Researcher: A tryptophan on a loop stands out at this site, beside a helix that mixes greasy and positively charged side chains. The target is a DNA polymerase beta domain-containing protein from Candidatus Berkelbacteria, possibly just one domain of it.

Target sequence: MVAESRGDLSMATKTILNPQIREEIKTYRDLLHQQGIKTEMIYVFGSQAIGKAKKWSDIDVGVISPNFSDDRQKERVKLMRLSQRINLAIEPHPFCPADFNNPYYPLAREVKKYGIKID

Starting minibinder, 79 residues: SEEEMRKFAEEGLDIVAKLLEGGASEEEKKEFRRAFLDAVDENFSDEEDREFLIRIGKRLFAILGFDFREGAEEEEENQ

Predicted complex (target, then binder):
């Protein structure tokens, strides 16, 4: 059993996603694939997605794809247009693989350190 | 109300897409930011809805490269 004294019981949400959110992100991944965006990895991250009872809690989603290039503005528009069809609270964050490993990109470091990989 | 918020967010994203296609100036981007925030204030009265739409606005402003590239959070703290 996993129930140990991690001491903090710090929200019990440290690595567990709401099942409905997980299902929505899987739907989002499938939609991205249908639109020609290969997703090598998808993560849910950010503290705003945990412990919220509010209707509009943020869900930060990292999308790692070799299809992303220097034109990230247009890719972010495309990602948001698709995520808004599923859940407005989803905030997509595109990464190409090179940027995902870039030590000067604080967001990529956060995703790798604290993110929950989907699938 | 959720439908109204979704529609509002979609309209904002459409405007951002057009600004990117047209190579909008920094002044045009600032005008969009002001117009967006004014519209939130004018069309939505529920505090949770307004806070959420402001967060959506921050995402849109970041896409334009205005708020998230440098000092974006500082401008948000102006209020």
């Amino acid at each position: 059993m996993v129930a140990e004294s991690r001491g903090d019981l710090s929200m019990a949400t440290k690595t567990i996603l709401n099942p409905q959110i997980r299902e929505e992100i899987k739907t989002y991944r499938d939609l991205l694939h249908q639109q020609g965006i290969k997703t090598e990895m998808i993560y849910v991250f950010g503290s705003q997605a945990i412990g919220k009872a509010k209707k509009w809690s943020d869900i930060d989603v990292g999308v790692i794809s070799p299809n992303f290039s220097d034109d990230r503005q247009k890719e972010r528009v495309k990602l948001m247009r698709l995520s808004q069809r599923i859940n407005l609270a989803i905030e997509p964050h595109p990464f190409c693989p090179a940027d995902f490993n870039n030590p000067y990109y604080p967001l990529a470091r956060e995703v790798k350190k604290y993110g929950i990989k989907i699938d | 109300s959720e439908e109204e918020m979704r529609k509002f967010a979609e309209e904002g994203l459409d405007i951002v897409a057009k600004l990117l296609e047209g190579g909008a100036s920094e002044e045009e981007k600032k005008e969009f930011r002001r117009a967006f925030l004014d519209a939130v204030d004018e069309n939505f009265s529920d505090e949770e809805d307004r806070e959420f739409l402001i967060r959506i606005g921050k995402r849109l402003f970041a896409i334009l490269g205005f708020d998230f590239r440098e000092g974006a959070e500082e401008e948000e703290e102006n209020q």

How do they fit together?

Modeller: The structures and binding effects are all computed rather than measured, and may be mistaken. The binder's first helix lays L13 against the target's V77, M80 and R81, and pairs D14 with that same arginine. Its third helix sets F52 against the tryptophan, target W56, while R59 forms salt bridges with target D58 and E91, and I63 rests on target Q73, R76 and V77.

Researcher: Every replacement is in the binder, and each round is compared with the working design, the best so far. What do R6Y, L20V and R55N do together?

Modeller: Predicted affinity decreases. Y6 still touches target L88, but its hydrogen bond moves from the backbone of target Q84 to that of L88. V20 keeps the contact with target Q73. N55 loses the arginine's links to target W56 and D58, though the blame cannot be pinned on one replacement.

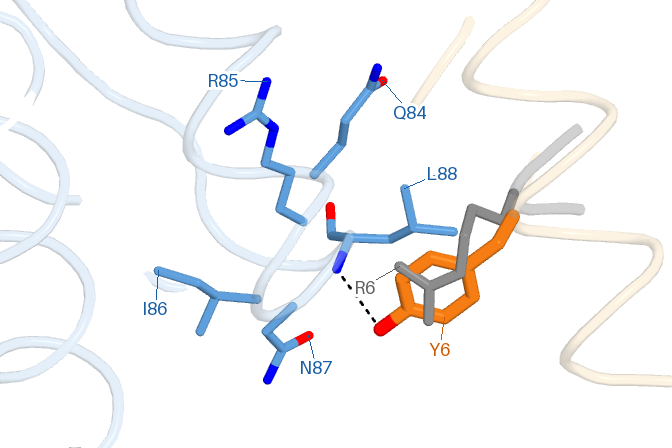
R6Y beside target Q84 and L88, with the old side chain gray, the new one orange and target residues blue. The close-ups each come from a single predicted structure, whose polar contacts are dashed; some don't hold up in repeat predictions, and the text doesn't count them.

Researcher: What about R6Y with E48D and R59N?

Modeller: This underperforms in silico. Y6 shifts as before, and position 48 only grazes the target either way. N59 hydrogen-bonds to target R76 and E91, but gives up the arginine's salt bridges and its bonds to the backbone of target L88, A89 and I90. A short, neutral side chain may be a poor match for this acidic spot.

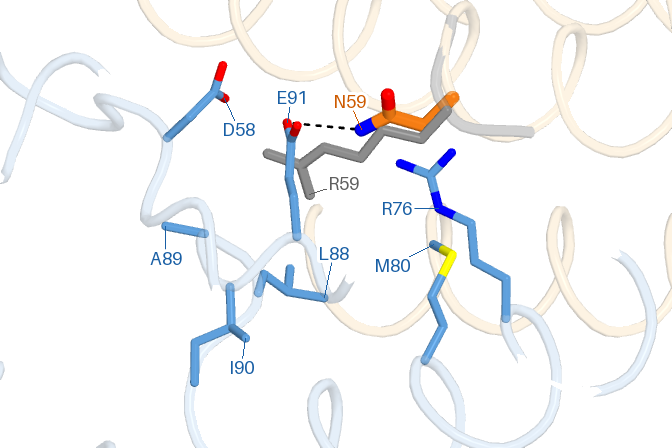
R59N with target D58, R76, E91 and nearby residues.

Researcher: And R6H, L13F, D49G and E51N?

Modeller: Predicted affinity decreases sharply, and the binder has no reliable placement from which to read new contacts. A rigid ring replaces L13 against the target helix, and glycine removes the side chain that hydrogen-bonded to target W56. Either could matter, as could the other replacements.

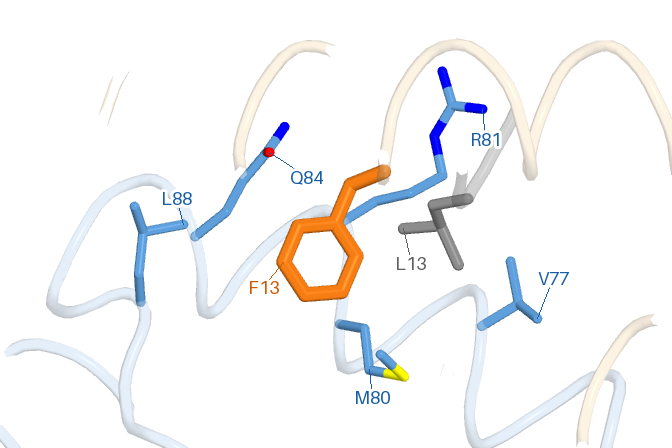
L13F among target V77, M80, R81, Q84 and L88.

Researcher: Suppose two alanines become tyrosines, A9Y and A62Y.

Modeller: The pair underperforms in silico. Both alanines barely reached the target. Y9 now lies against target M80, Q84 and L88, but Y62 finds no lasting partner, and binder L60 loses target M80. Added contact evidently does not guarantee a better prediction.

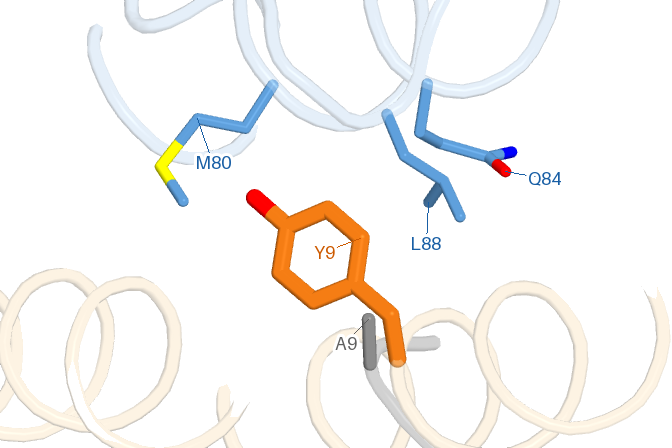
A9Y next to target M80, Q84 and L88.

Researcher: How does L13I fare alone?

Modeller: Predicted affinity decreases. Isoleucine keeps target M80 and R81 and picks up Q84, but loses V77, and binder I63 loses its backbone hydrogen bond to target Q73. The two side chains are equal in size and similarly greasy, so leucine's shape probably matters here.

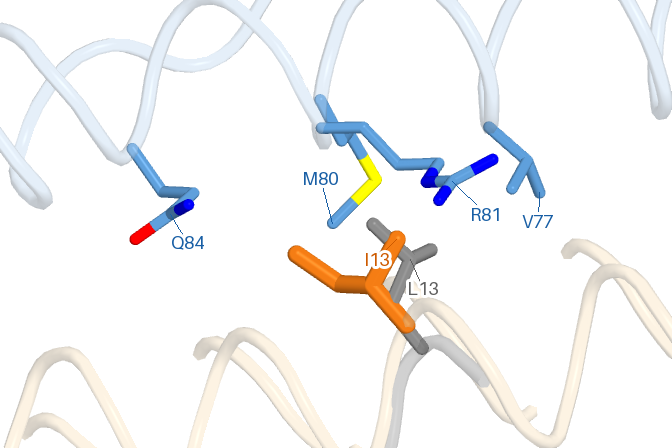
L13I against target V77, M80, R81 and Q84.

Researcher: Take F52Y, R55Q and R59A.

Modeller: They underperform badly in silico, leaving the binding position uncertain. F52 lay against target W56, L88 and A89, and both arginines paired with target D58. Removing both charges plausibly leaves that aspartate without a partner, but the effects cannot be separated.

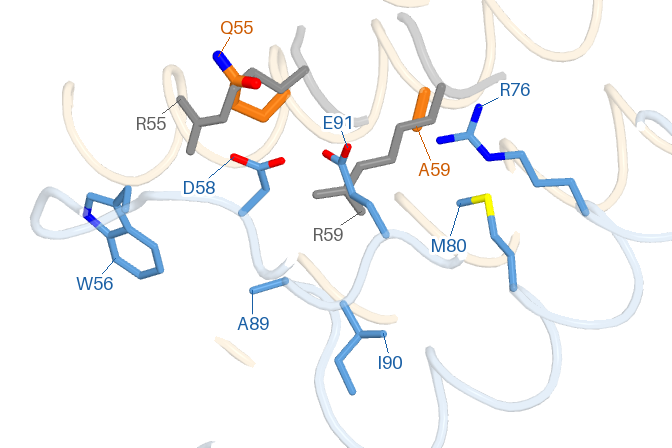
R59A and R55Q near target W56, D58 and E91.

Researcher: What happens with L20V and R59K?

Modeller: Predicted affinity increases, and this becomes the working design. V20, in the first helix, touches target K74 as well as Q73. K59 keeps the salt bridge to target D58 and lies along M80, A89 and E91, though it drops the arginine's backbone hydrogen bonds and its salt bridge to E91. Binder I56 gains target L88, while binder E2 and M5 leave target W56. Lysine preserves the charge and much of the reach, but the mixed contact changes do not show which replacement helps.

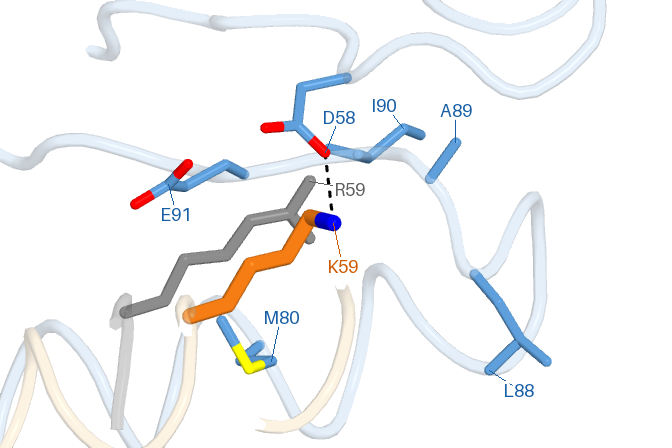
R59K with target D58, M80, A89, E91 and their neighbours.

Researcher: From there, what of L13A, F52Y, K59V and A62M?

Modeller: There is a large decrease in predicted affinity, with no trustworthy model of the complex. Alanine strips away most of the leucine that covered the target helix, and valine cannot form a salt bridge with target D58. Those are likely costs, though neither is isolated.

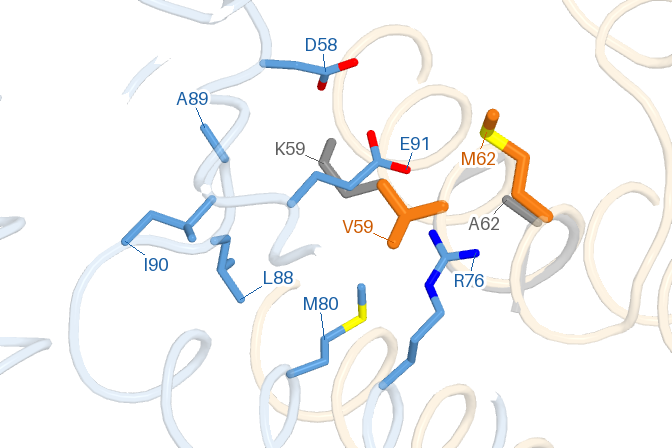
K59V and A62M laid onto the earlier design's pose, near target D58, R76 and E91.

Researcher: And R55Q by itself?

Modeller: It outperforms the working design in silico and is carried forward. Binder R55 had a salt bridge with target D58, whereas Q55 only brushes target D58 and W56. Binder E48 now settles against that tryptophan. Perhaps the second positive charge is dispensable while binder K59 serves the aspartate, but the contacts do not fully explain the gain.

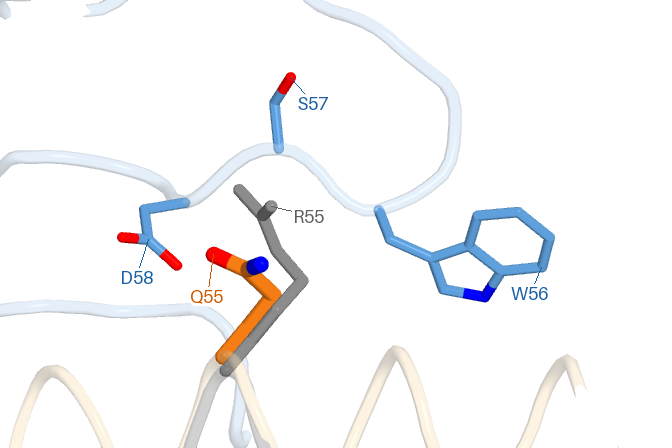
R55Q beside target W56, S57 and D58.

Researcher: What do L13Q and K59L do?

Modeller: Predicted affinity decreases steeply, and no dependable pose emerges. Glutamine puts a polar group where leucine met target V77 and M80, while leucine removes the charge facing target D58. Both seem mismatched to their surroundings.

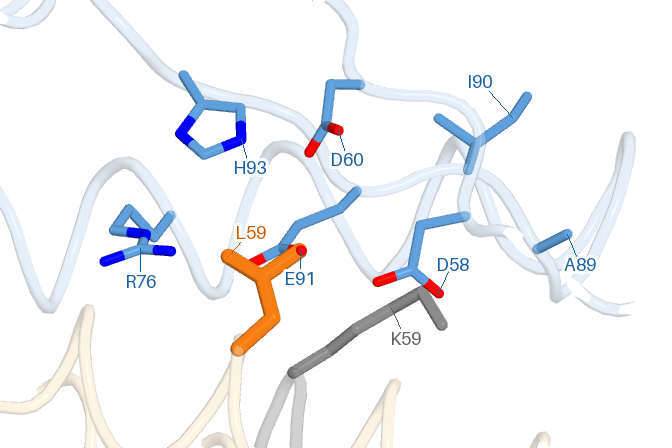
K59L laid onto the earlier design's pose, near target D58, R76 and E91.

Researcher: Consider L13M, E48L and I63V.

Modeller: The set underperforms by a wide margin in silico, and where it would sit is unclear. Binder E48 had a salt bridge with target K55, which leucine cannot make. Valine shortens a side chain that touched target Q73, R76, V77 and M80, and methionine reshapes position 13. Any of these might contribute.

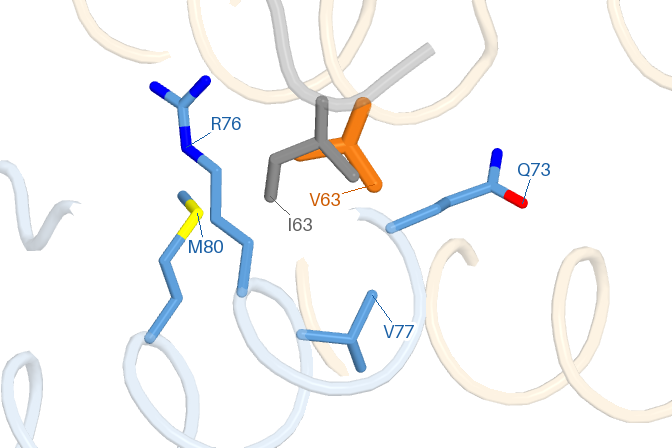
I63V against target Q73, R76, V77 and M80.

Researcher: How about L60H?

Modeller: Predicted affinity decreases. L60, in the third helix, only skimmed target M80, and histidine makes a hydrogen bond to target Q84. The contacts do not account for the loss, though a partly buried polar ring could cost more than its bond returns.

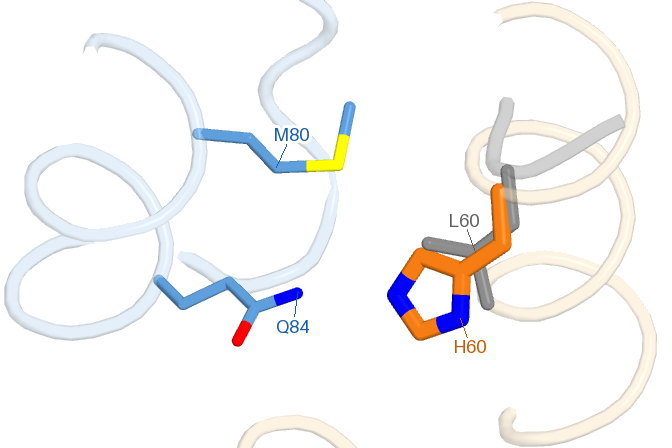
L60H near target M80 and Q84.

Researcher: What comes of D14W, E48Y and K59H?

Modeller: In silico, they underperform heavily. W14 and Y48 find no stable contact, forfeiting the salt bridges to target R81 and K55. H59 hydrogen-bonds to target E91 but loses the bridge to D58. Binder Q55 picks up that aspartate, yet the lost charge pairs probably outweigh such gains.

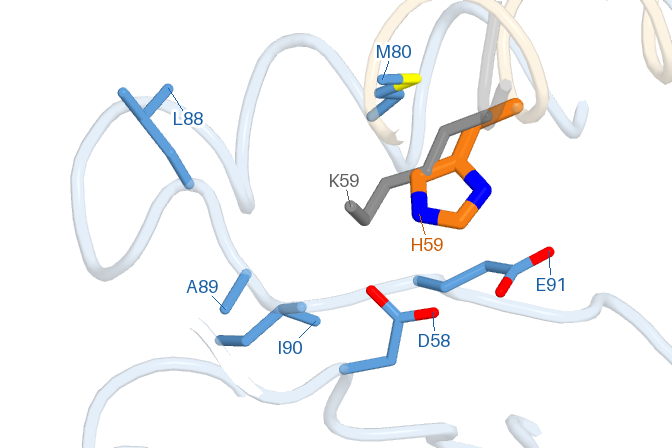
K59H with target D58, M80, E91 and nearby residues.

Researcher: Suppose arginine returns, K59R, along with F52Y.

Modeller: Predicted affinity decreases. Y52 touches target W56 and L88 just as phenylalanine did. R59 keeps the salt bridge to target D58 and adds hydrogen bonds to the backbone of L88 and A89. Nothing in these contacts explains the decline, and either replacement could be responsible.

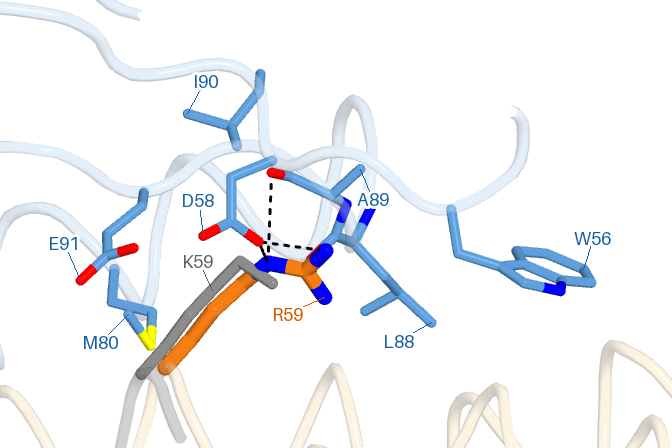
K59R near target D58, L88, A89 and E91.

Researcher: And K59H with I63Y?

Modeller: That underperforms severely in silico, without a credible bound arrangement. Histidine is shorter than lysine and mostly uncharged, so probably serves target D58 poorly. Tyrosine may also be too bulky where isoleucine fitted against the target helix.

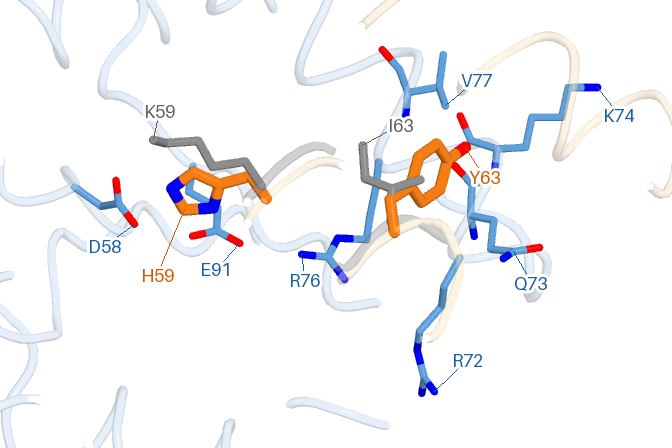
K59H and I63Y laid onto the earlier design's pose, near target D58, Q73, R76 and V77.

Researcher: What about E51Q, F52M and A62S?

Modeller: Predicted affinity increases, and all three enter the working design. Q51 rests on target W56, which the glutamate hardly reached. M52 only grazes that ring and lacks phenylalanine's contact with target L88, while binder K59 loses target A89. S62 keeps alanine's backbone hydrogen bond to target R76 and adds another, presumably through its hydroxyl. That bond and the glutamine's contact are plausible sources of the shared gain.

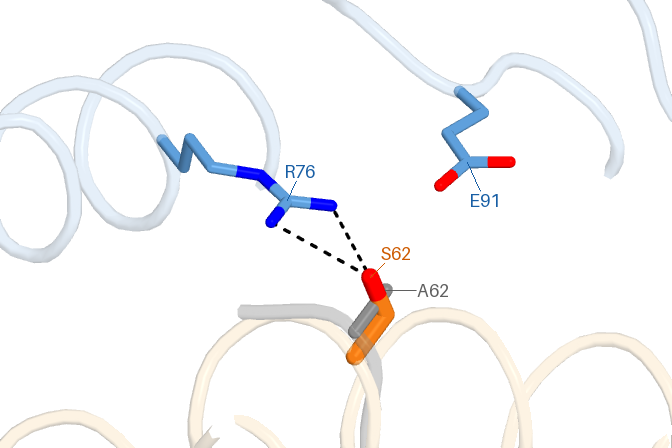
A62S beside target R76 and E91.

Researcher: How do L13Y, E73D and E74Y fare?

Modeller: Predicted affinity decreases greatly, and the binder cannot be placed with confidence. Binder E73 and E74 lie in a loop with no regular target contact. Suspicion therefore falls on the large tyrosine replacing L13 against target V77, M80, R81 and Q84, although it is not tested alone.

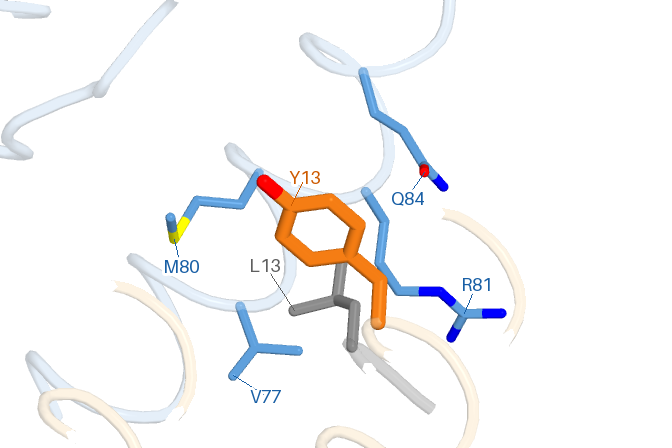
L13Y among target V77, M80, R81 and Q84.

Researcher: What does the charge reversal E11K do?

Modeller: Predicted affinity is essentially unchanged, so the working design keeps E11. Neither side chain at this first-helix position holds a contact with the target, which probably explains the indifference.

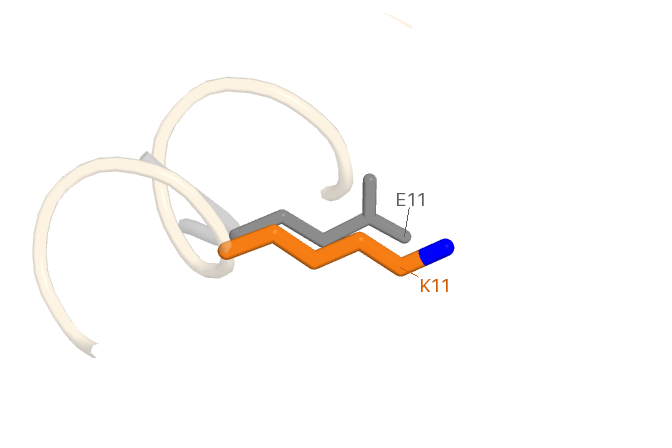
E11K, with no target residue close enough to be drawn.

Researcher: And E28D, E31A, E48D and I56V?

Modeller: This combination outperforms the working design in silico and is kept. Positions 28 and 31, in the second helix, make no steady target contact before or after. D48 retains the salt bridge to target K55 and the contact with W56. Binder V56 stays on target L88, which binder M52 now reaches too. The shorter side chains may let the third helix settle more closely, but no single replacement can take the credit.

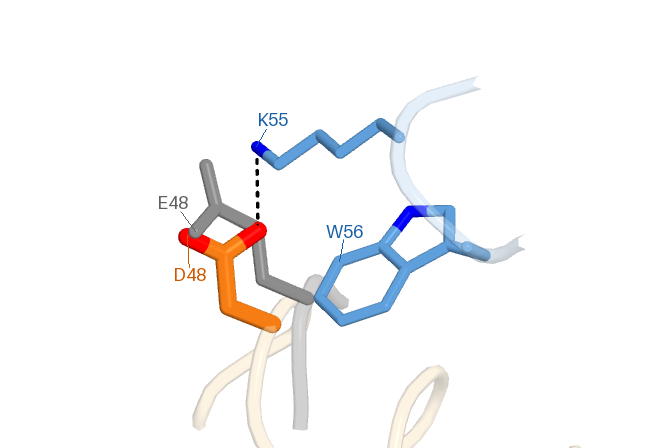
E48D beside target K55 and W56.

Researcher: Which design is best overall, and what does this target want?

Modeller: The one just described, which far outperforms the start in silico and has a confidently modelled interface. It carries L20V, E28D, E31A, E48D, E51Q, F52M, R55Q, I56V, R59K and A62S.

Final sequence: SEEEMRKFAEEGLDIVAKLVEGGASEEDKKAFRRAFLDAVDENFSDEDDRQMLIQVGKKLFSILGFDFREGAEEEEENQ

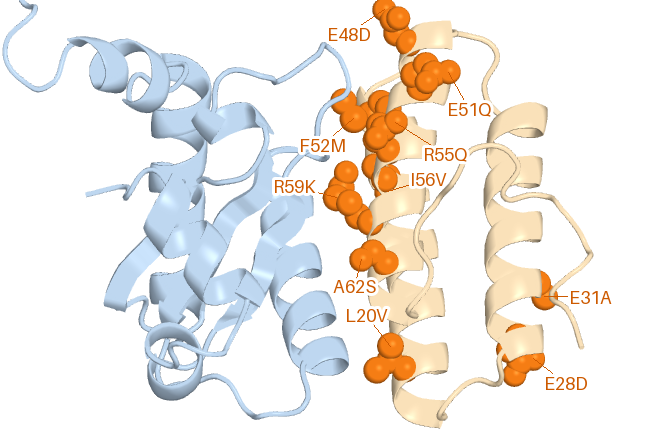
The whole final complex, with the target pale blue, the binder pale orange and side chains that differ from the start as orange spheres.

Modeller: Along the target helix, the predictions favor leucine at binder position 13 and isoleucine at 63, covering target V77 and M80. Every variant altering either does worse, though only L13I is isolated. Beside them, binder V20 meets target Q73 and K74, and a small polar serine at 62 bonds to target R76.

They also favor a long, positive side chain at binder 59, lysine in the best design, facing target D58 and E91, with neutral glutamine preferred to arginine at binder 55. Acidic residues at binder 14 and 48 match target R81 and K55. The target's W56 is met by binder D48, Q51, M52 and Q55, and its L88 by binder R6, M52 and V56.

The predictions argue against reshaping position 13, removing the charge at 59 or putting histidine at 60. Every combination that introduces a tyrosine or tryptophan at the interface also fares worse, so the modelled preference is for well-fitted aliphatic side chains and matched charges over added bulk.